# An antibody interface on a HIT domain-containing protein

The starting design was an antibody Fv set against a HIT domain-containing protein from Pseudomonadota.

Target: MTKTCPFCDIASDRILTETDLTLTINDGFPVSPGHLLVIPKRHFASALDATDAEMAELWRALRQAAQRMQTERGPNGFNIGVNVGAAAGQTLMHLHWHLIPRYQGDQPDPRGGIRRIFPALADYWSPHR

Starting design: VH: EVKLEESGGGLVQPGGSLKLSCAASGFTYKFPRMSWVRQTPDKRLELVAATYSSSKFTYYPDSVKGRFTISRDRAKNTLYLQMSSLKSEDTAMYYCTRPDVGKTPGLAYWGQGTLVTVSA VL: DIVMTQSQKFMSTSVGDRVTVTCKASQNIDDELAWYQQKPGQSPKGLIYSATSRQSGVPDRFIGSGSGTDFTLTISNVQSGDLAEYFCQQSYDEPRTFGAGTKLELK

A model of the two together, with the target as the first chain:
């Protein structure tokens, strides 16, 4: 093996759903109950390199996974996102979209959402004094 | 030099069984949705079985559901079609097919086919 | 089931001509359409995927177009090797059905 990509050969029992172009699995290091990854079957690192067909299927798979999660676990919201490039924290060079279920009270103040990747600047709603 | 090679076709009586094999070589991509497509003597094409890479998810049209079973051995790159309760309308050339990497929908690769003849 | 209709079973042409093969879906299938070429005595070969995209090694004289319900395969500068049967297939919904084929013949 010339490569150790964890997403290029996923064991069948880890695959929750599968489409023509995508796989859905549980995140190995979940940050909330039900944290999923939606992954293109083709190995490539950047969302910018996805074909239109791949992006359409990734979004449909994400949406269907979120709808199924509503039934199974009843989250109150979701954060959906992707890290593109090392500067954004991507460490595995096989594209993977995070679907992170959110539950009422799981954070004292959930505002900011994805802005929390810059914690000092995430709060735009508080008075600046 | 990607290649799909079917085998296992032959002459069988109605009600009989047959198992087809498809050896895949030259492919590095491990997650294709693989399928069997048959071409009847009138040249019409029908997809008769498909399996996703996990093998947990399969598809059969009503014409063969309950009689045909698709399976795959990912370690051997081999696809199978177990056919049972065969009928004269199952007479066809059976092709193993798969898409190219990132180029679905579309069956980029077809084998040369194996002939199944169901005749009394 | 989604019905794929290729209204012409046969089309006559000459080397160098431009021909257009049509395929109509019984409902919207977006761009989820493929075209296949089958030469006499051979297995089918993938030609077009996603309605308009050529498979690897397919000459640029093969042009797929359309979306929704109406699709075409246009072959410009027809070569003798293009004299074959052409099938469309949708992948929008199961079963992923084929058209009945259009055979391109010499005049």
């Amino acid at each position: 093996m010339t490569k150790t990509c964890p997403f290029c050969d996923i064991a069948s029992d880890r695959i929750l759903t599968e489409t023509d172009l995508t796989l859905t699995i549980n995140d190995g290091f979940p940050v909330s109950p039900g944290h999923l990854l939606v992954i293109p079957k083709r190995h490539f690192a950047s969302a910018l390199d996805a074909t239109d067909a791949e992006m359409a299927e990734l979004w449909r798979a994400l949406r269907q996974a979120a709808q199924r999660m509503q039934t199974e676990r009843g989250p109150n919201g979701f954060n959906i996102g992707v890290n593109v490039g090392a500067a954004a924290g991507q460490t595995l060079m096989h594209l993977h979209w995070h679907l992170i279920p959110r539950y009422q009270g799981d954070q004292p103040d959930p505002r900011g959402g994805i802005r929390r990747i810059f914690p000092a600047l995430a709060d735009y709603w508080s008075p600046h004094r | 030099e990607v290649k799909l090679e079917e085998s296992g076709g032959g002459l069988v009586q109605p009600g009989g069984s047959l198992k087809l094999s498809c050896a895949a070589s030259g492919f590095t991509y491990k997650f294709p949705r693989m399928s069997w497509v048959r071409q009847t003597p009138d040249k019409r094409l029908e997809l008769v079985a498909a399996t996703y890479s996990s093998s947990k998810f399969t598809y059969y049209p009503d014409s063969v559901k309950g009689r045909f079973t698709i399976s795959r051995d990912r370690a051997k790159n081999t696809l199978y079609l177990q056919m049972s309760s065969l009928k004269s309308e199952d007479t066809a050339m059976y092709y193993c097919t798969r898409p190219d990497v990132g180029k679905t929908p579309g069956l980029a690769y077809w084998g040369q086919g194996t002939l199944v003849t169901v005749s009394a | 089931d989604i019905v794929m209709t290729q209204s012409q079973k046969f089309m006559s042409t000459s080397v160098g001509d431009r021909v257009t093969v049509t395929c109509k879906a019984s409902q919207n299938i977006d761009d989820e359409l493929a075209w296949y070429q089958q030469k006499p005595g051979q297995s089918p070969k993938g030609l077009i995927y996603s309605a308009t995209s050529r498979q690897s090694g397919v000459p640029d004289r093969f042009i797929g177009s359309g979306s929704g319900t109406d699709f075409t395969l246009t072959i410009s500068n027809v070569q003798s090797g293009d004299l074959a049967e052409y099938f469309c297939q949708q992948s929008y919904d199961e079963p992923r059905t084929f058209g009945a084929g259009t055979k391109l013949e010499l005049k």

All structures and binding effects described here were predicted by computation, and none was measured. Numbering runs sequentially along each chain rather than by an antibody scheme. Binder residues are labelled heavy or light, and all others belong to the target.

At the start, CDR-H2 lay along the target strand carrying T17 and E18, with heavy S53 and S54 hydrogen-bonded to E18. Heavy Y29 and F31 rested against target K41, and heavy V101 against target R42. Salt bridges joined heavy R33 and light R96 to target D20, heavy R74 to target D9, and light E32 to target R60.

## The loops around target E18, K41 and R60

With heavy K30Y + F31W + Y52N, the modelled interface deteriorated sharply. Heavy F31 had packed against target C8, D9, L23 and K41, heavy Y52 had covered E18 and T19, and heavy K30 had only grazed C8 and D9. The larger tryptophan may have crowded its site, but the variant could not be placed reliably, and no single mutation could be blamed.

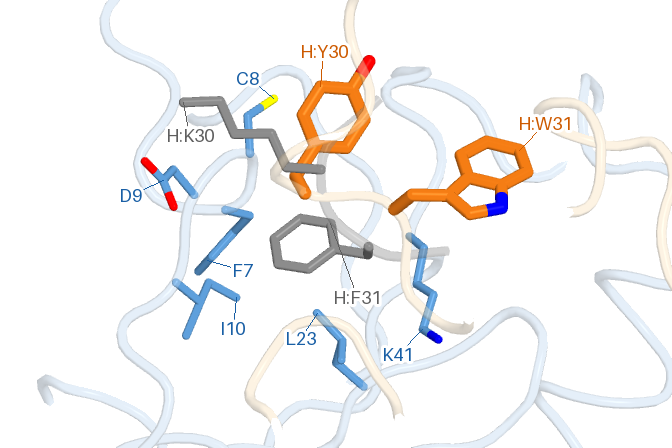
Heavy F31W and K30Y overlaid on the earlier pose near target C8, D9 and K41, with old side chains gray, new ones orange and target residues blue. In every panel, a dashed line is a polar contact in that particular model; only those that persist from model to model count as bonds in the text.

Heavy Y52S + heavy V101D + light Y92W raised computed binding greatly and became the best design so far. Heavy S52 hydrogen-bonded to target E18, while light W92 packed against target R60 and made a backbone hydrogen bond to it, where tyrosine had made no lasting contact. Heavy D101 gave up the valine's contact with R42. The pose also shifted, bringing heavy S53 onto K41 and taking heavy F31 off C8 and D9, so the gain could not be assigned to one mutation.

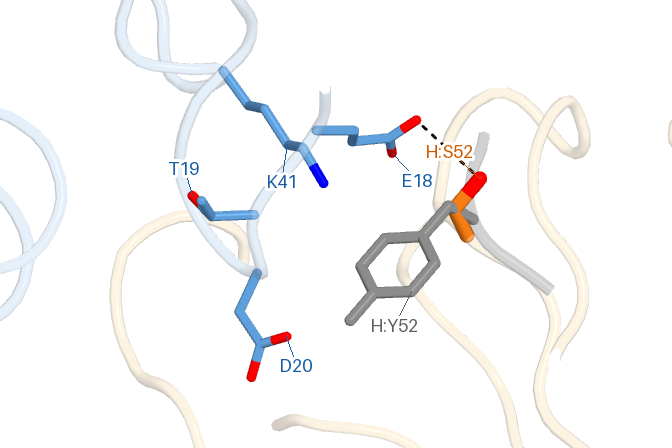
Heavy Y52S beside target E18, T19, D20 and K41.

Adding heavy S53G + light E32Y was predicted to be advantageous, and both mutations were carried forward. Heavy G53 kept the backbone hydrogen bond to target E18 but lost the serine's contacts with K41. Light Y32 replaced a salt bridge to R60 with packing. Glycine may have eased the loop's turn, or the aromatic ring may have suited arginine's flat end group.

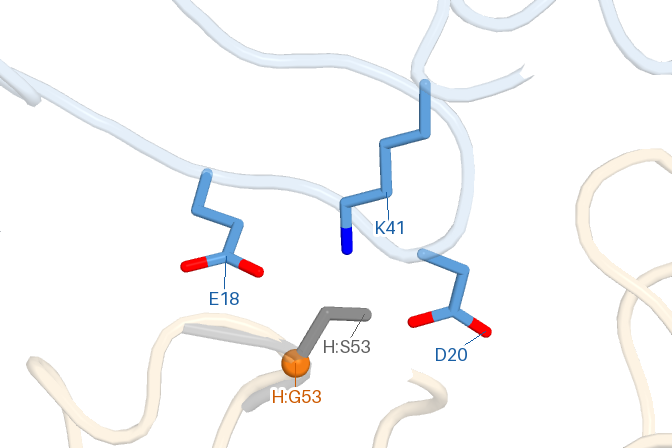
Heavy S53G near target E18, D20 and K41.

Heavy S52R was far inferior by the score. The serine had both packed against target E18 and hydrogen-bonded to it, whereas arginine left the binder without a dependable pose. Despite its complementary charge, arginine was probably too long to reproduce that close-range bond.

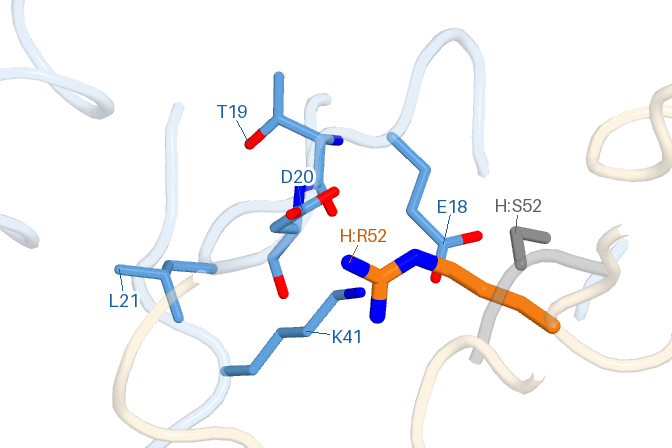
Heavy S52R overlaid on the earlier pose near target E18, T19 and D20.

Computed binding fell steeply with heavy G53E + K103R. Heavy G53 had bonded to target E18 through the backbone, and heavy K103 had lain against R42, T51 and E54. The new arrangement was uncertain, though a glutamate so near target E18 would plausibly have been repelled.

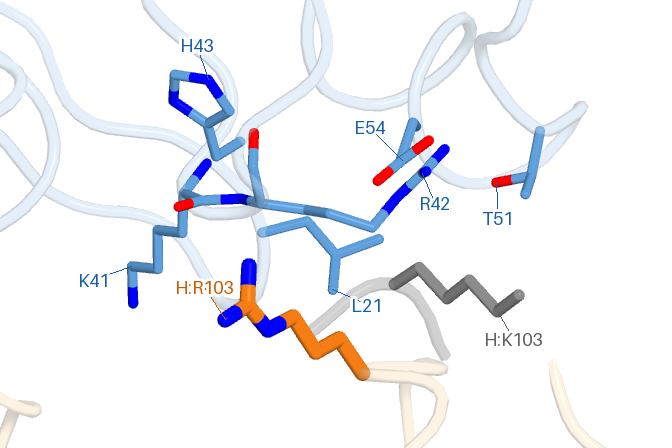
Heavy K103R overlaid on the earlier pose near target R42, T51 and E54.

## The target D20 loop and its surroundings

Heavy R33Y + T104R was expected to hurt badly. Before and after mutation, heavy position 33 only brushed target D20, and heavy position 104 only brushed L21. These contacts did not explain the loss.

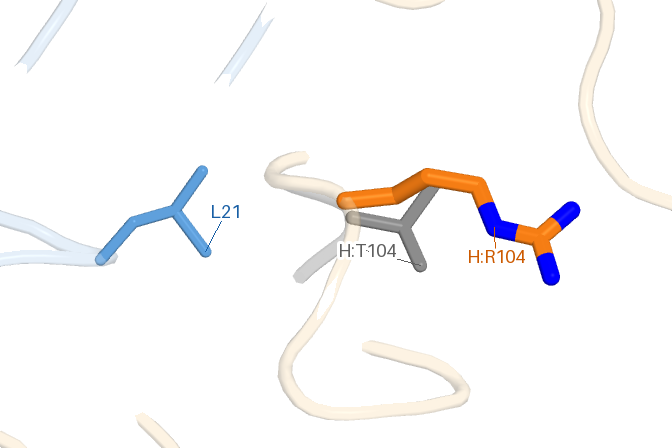
Heavy T104R beside target L21.

The variant heavy S54Y + heavy Y59F + light S50L was predicted to be very damaging. Heavy Y54 reached the backbone of target C8 and packed against D9, I10, I15, E18 and L23. Light L50 settled against A53, while heavy F59 lost a faint contact with E18. The side-chain hydrogen bond from heavy S54 to E18 also disappeared, and it may have been worth more than all the added packing.

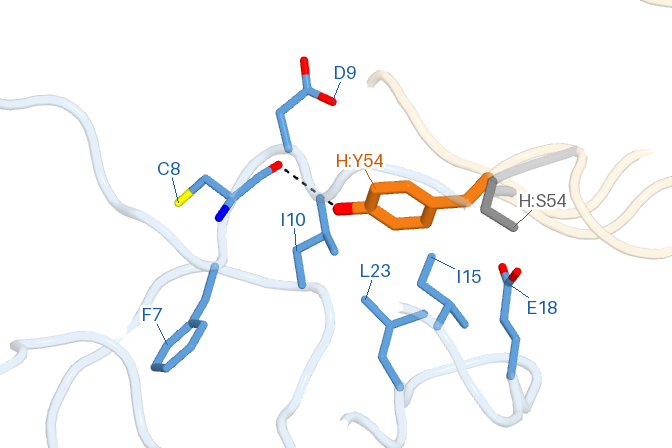
Heavy S54Y among target C8, D9, I10, I15, E18 and L23.

For heavy Y59E + heavy K103N + light R96Y, the modelled interface deteriorated severely. The mutations removed the charge with which light R96 had paired with target D20, shortened the heavy K103 side chain that had lain against R42, and put an acid near E18. Any of these could have mattered, and no trustworthy pose emerged to distinguish them.

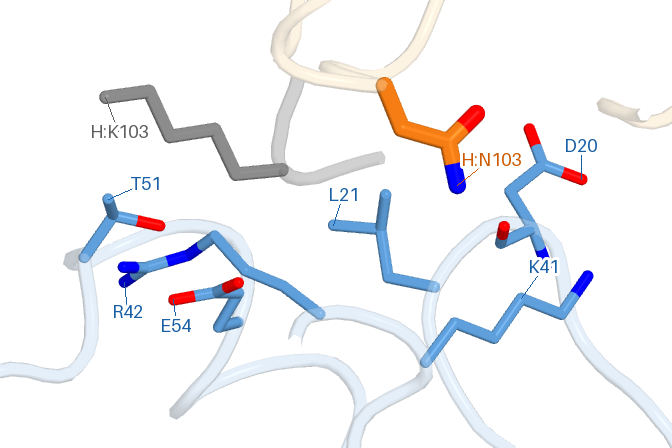
Heavy K103N overlaid on the earlier pose near target R42, T51 and E54.

Heavy G53R alone sent computed binding far down. Glycine had supported a backbone hydrogen bond to target E18, but with arginine the binder found no convincing placement. Since variants with either charge here fared badly, while serine and glycine were accommodated, limited room seemed a likelier cause than charge.

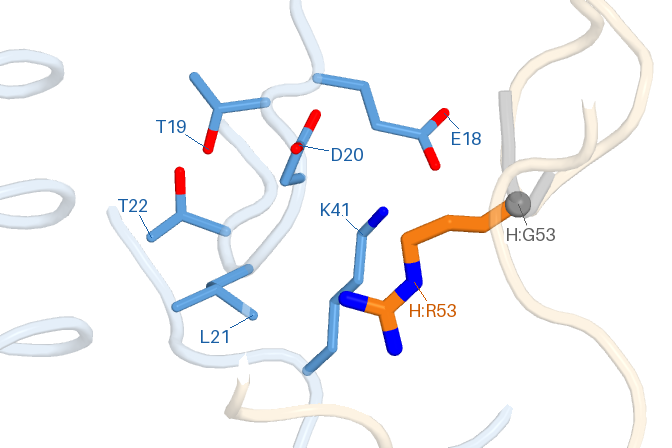
Heavy G53R overlaid on the earlier pose near target E18, D20 and K41.

## The target A53–R60 helix and neighbouring loops

Light Y32I + S50D ranked far below the best design so far by the score. Light Y32 had packed against target R60, and light S50 had just reached A53. With no reliable pose, the explanation remained tentative: isoleucine lacked the ring's flat face, and aspartate added negative charge near a helix already carrying target E54 and E57.

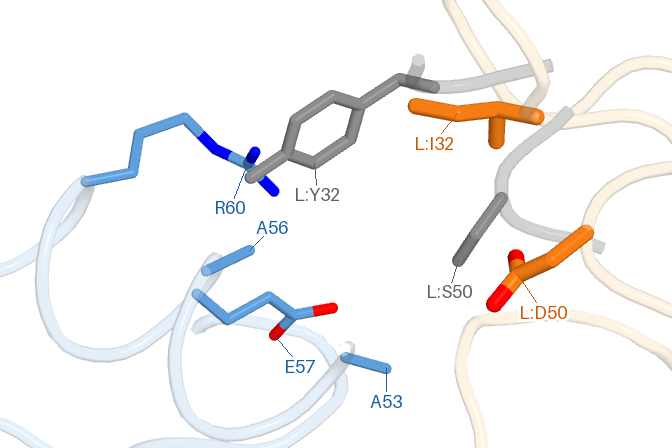
Light Y32I and S50D facing target A53, A56, E57 and R60.

Heavy Y29F + G106S was expected to hurt, though less severely. Heavy F29 packed against target K41, which the tyrosine had only skimmed, and heavy S106 lost the glycine's slight contact with D20. Elsewhere, heavy R74 gained a salt bridge to D9, and heavy P105 moved from A53 to D20. A disturbed CDR-H3 may have outweighed the gains.

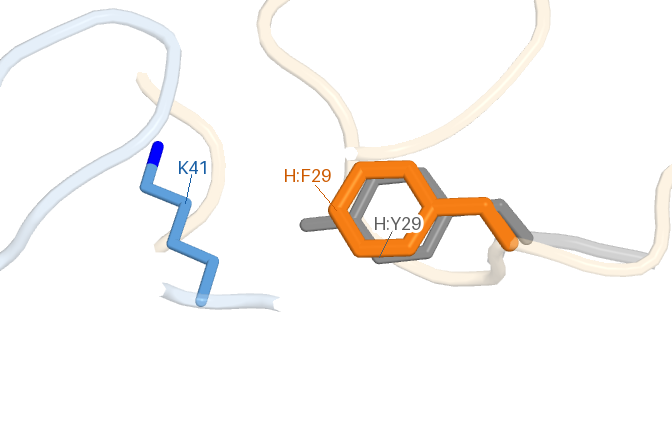
Heavy Y29F beside target K41.

A large drop in computed binding followed heavy P105D + light R96K. Heavy P105 had rested on target A53, and light R96 had formed a salt bridge with D20; their replacements could not be located with confidence. Losing proline may have loosened the loop, and lysine, although positive, may not have matched arginine's hydrogen-bonding geometry.

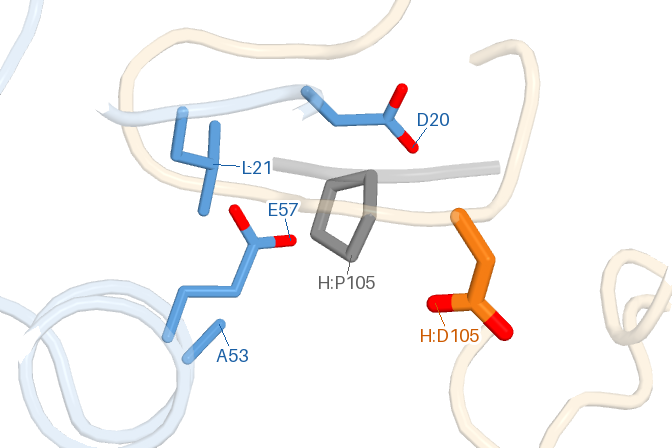
Heavy P105D near target D20, L21, A53 and E57.

## The heavy loops from target S12 to R42

Heavy F57Y was predicted to be strongly damaging. The phenylalanine had packed across target I15, T17 and E18, and adding just a hydroxyl left the pose unresolved. The ring tip may have had no room, or no partner, for a polar group.

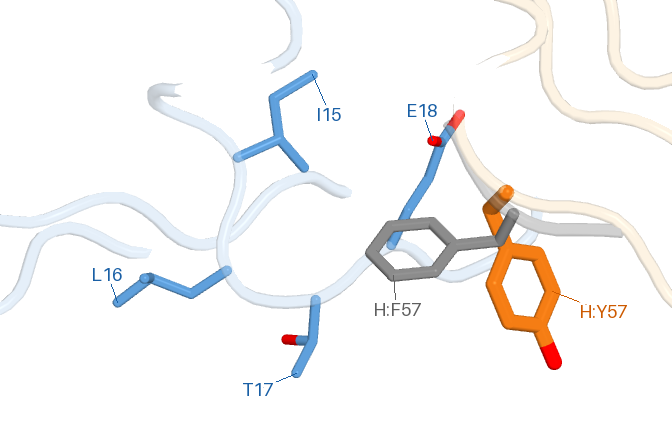
Heavy F57Y overlaid on the earlier pose along target I15, L16, T17 and E18.

With heavy R33K, the modelled interface deteriorated greatly. The arginine had made only marginal contact with target D20, and the lysine variant had no well-defined pose. That contact hardly explained the result, so the arginine may have helped shape the binder's own loops.

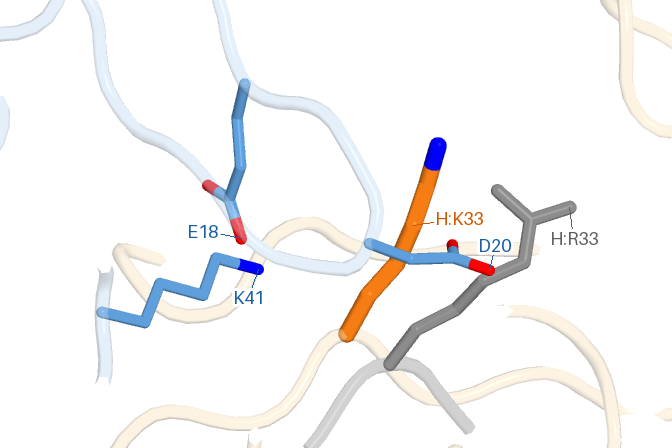
Heavy R33K near target E18, D20 and K41.

Heavy G102N improved the modelled interface and joined the best design so far. Glycine had lain loosely beside target L21, R42 and E54, whereas asparagine packed against R42. A modest polar side chain apparently filled spare space on this charged surface.

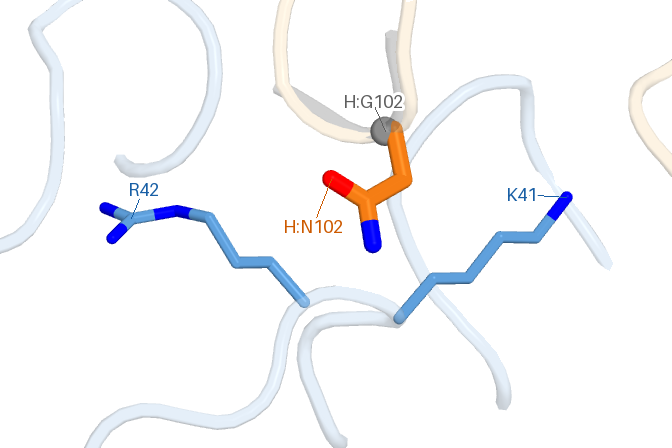
Heavy G102N beside target K41 and R42.

Against that design, heavy Y29R + F57Y was far inferior by the score. Heavy Y29 had lightly touched target K41, and heavy F57 had covered I15, T17 and E18. The variant's placement was uncertain. Heavy F57Y had already been damaging alone in the predictions, so little could be concluded about the arginine.

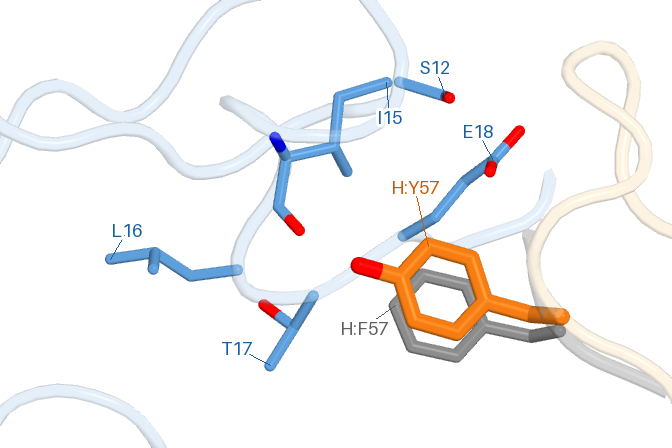
Heavy F57Y overlaid on the earlier pose near target S12, I15, T17 and E18.

Heavy K56V + light W92D lowered computed binding sharply. Heavy V56 still packed against target S12 but lost the lysine's hydrogen bonds to the backbone of S12 and I15. Light D92 kept the backbone bond to R60 and exchanged packing for a salt bridge, while light D93 lost its own bridge to R60. The new charge pair thus seemed only to displace an existing one.

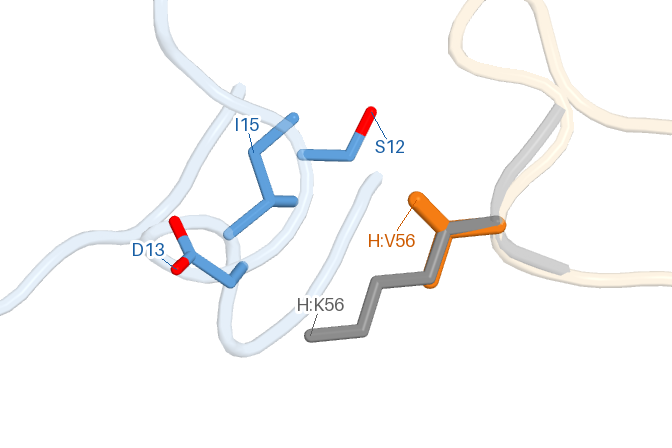
Heavy K56V near target S12, D13 and I15.

## The whole interface

The best design overall carried heavy Y52S + S53G + V101D + G102N and light E32Y + Y92W. It was far superior to the start by the score, and its interface was predicted with confidence.

Final design: VH: EVKLEESGGGLVQPGGSLKLSCAASGFTYKFPRMSWVRQTPDKRLELVAATSGSSKFTYYPDSVKGRFTISRDRAKNTLYLQMSSLKSEDTAMYYCTRPDDNKTPGLAYWGQGTLVTVSA VL: DIVMTQSQKFMSTSVGDRVTVTCKASQNIDDYLAWYQQKPGQSPKGLIYSATSRQSGVPDRFIGSGSGTDFTLTISNVQSGDLAEYFCQQSWDEPRTFGAGTKLELK

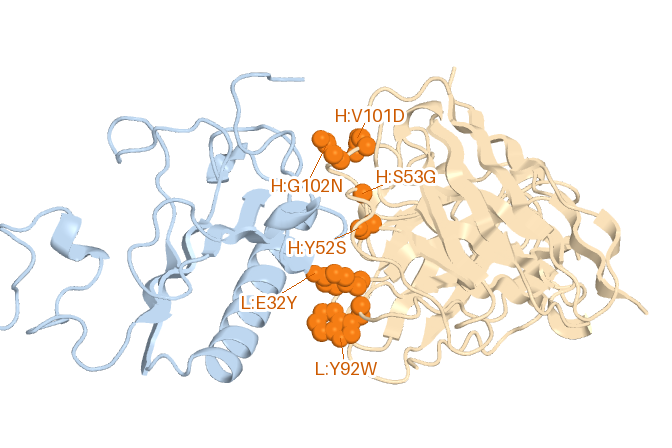
The final complex, with the target pale blue, the binder pale orange and side chains that differ from the start as orange spheres.

The predictions favored small CDR-H2 residues gathered around target E18: serine hydroxyls at heavy 52 and 54, with glycine between them. Beside these, heavy K56 supplied an amine to the backbone of target S12 and I15, and heavy F57 laid a nonpolar ring along the strand. In CDR-H3, polar heavy N102 and K103 packed against target R42, and heavy P105 against A53.

On the light chain, the favored pattern combined aromatic packing with charge pairing. Light W92 lay against target R60 and light Y32, in the final model, against E57, while salt bridges joined light D93 to R60 and light R96 to D20.

The predictions argued against long charged side chains at heavy 52 and 53, and against even conservative replacements of heavy F57 or R33. Less certainly, because those mutations came in combinations, they also disfavored replacing light R96 or giving up the side-chain hydrogen bonds of heavy S54 and K56.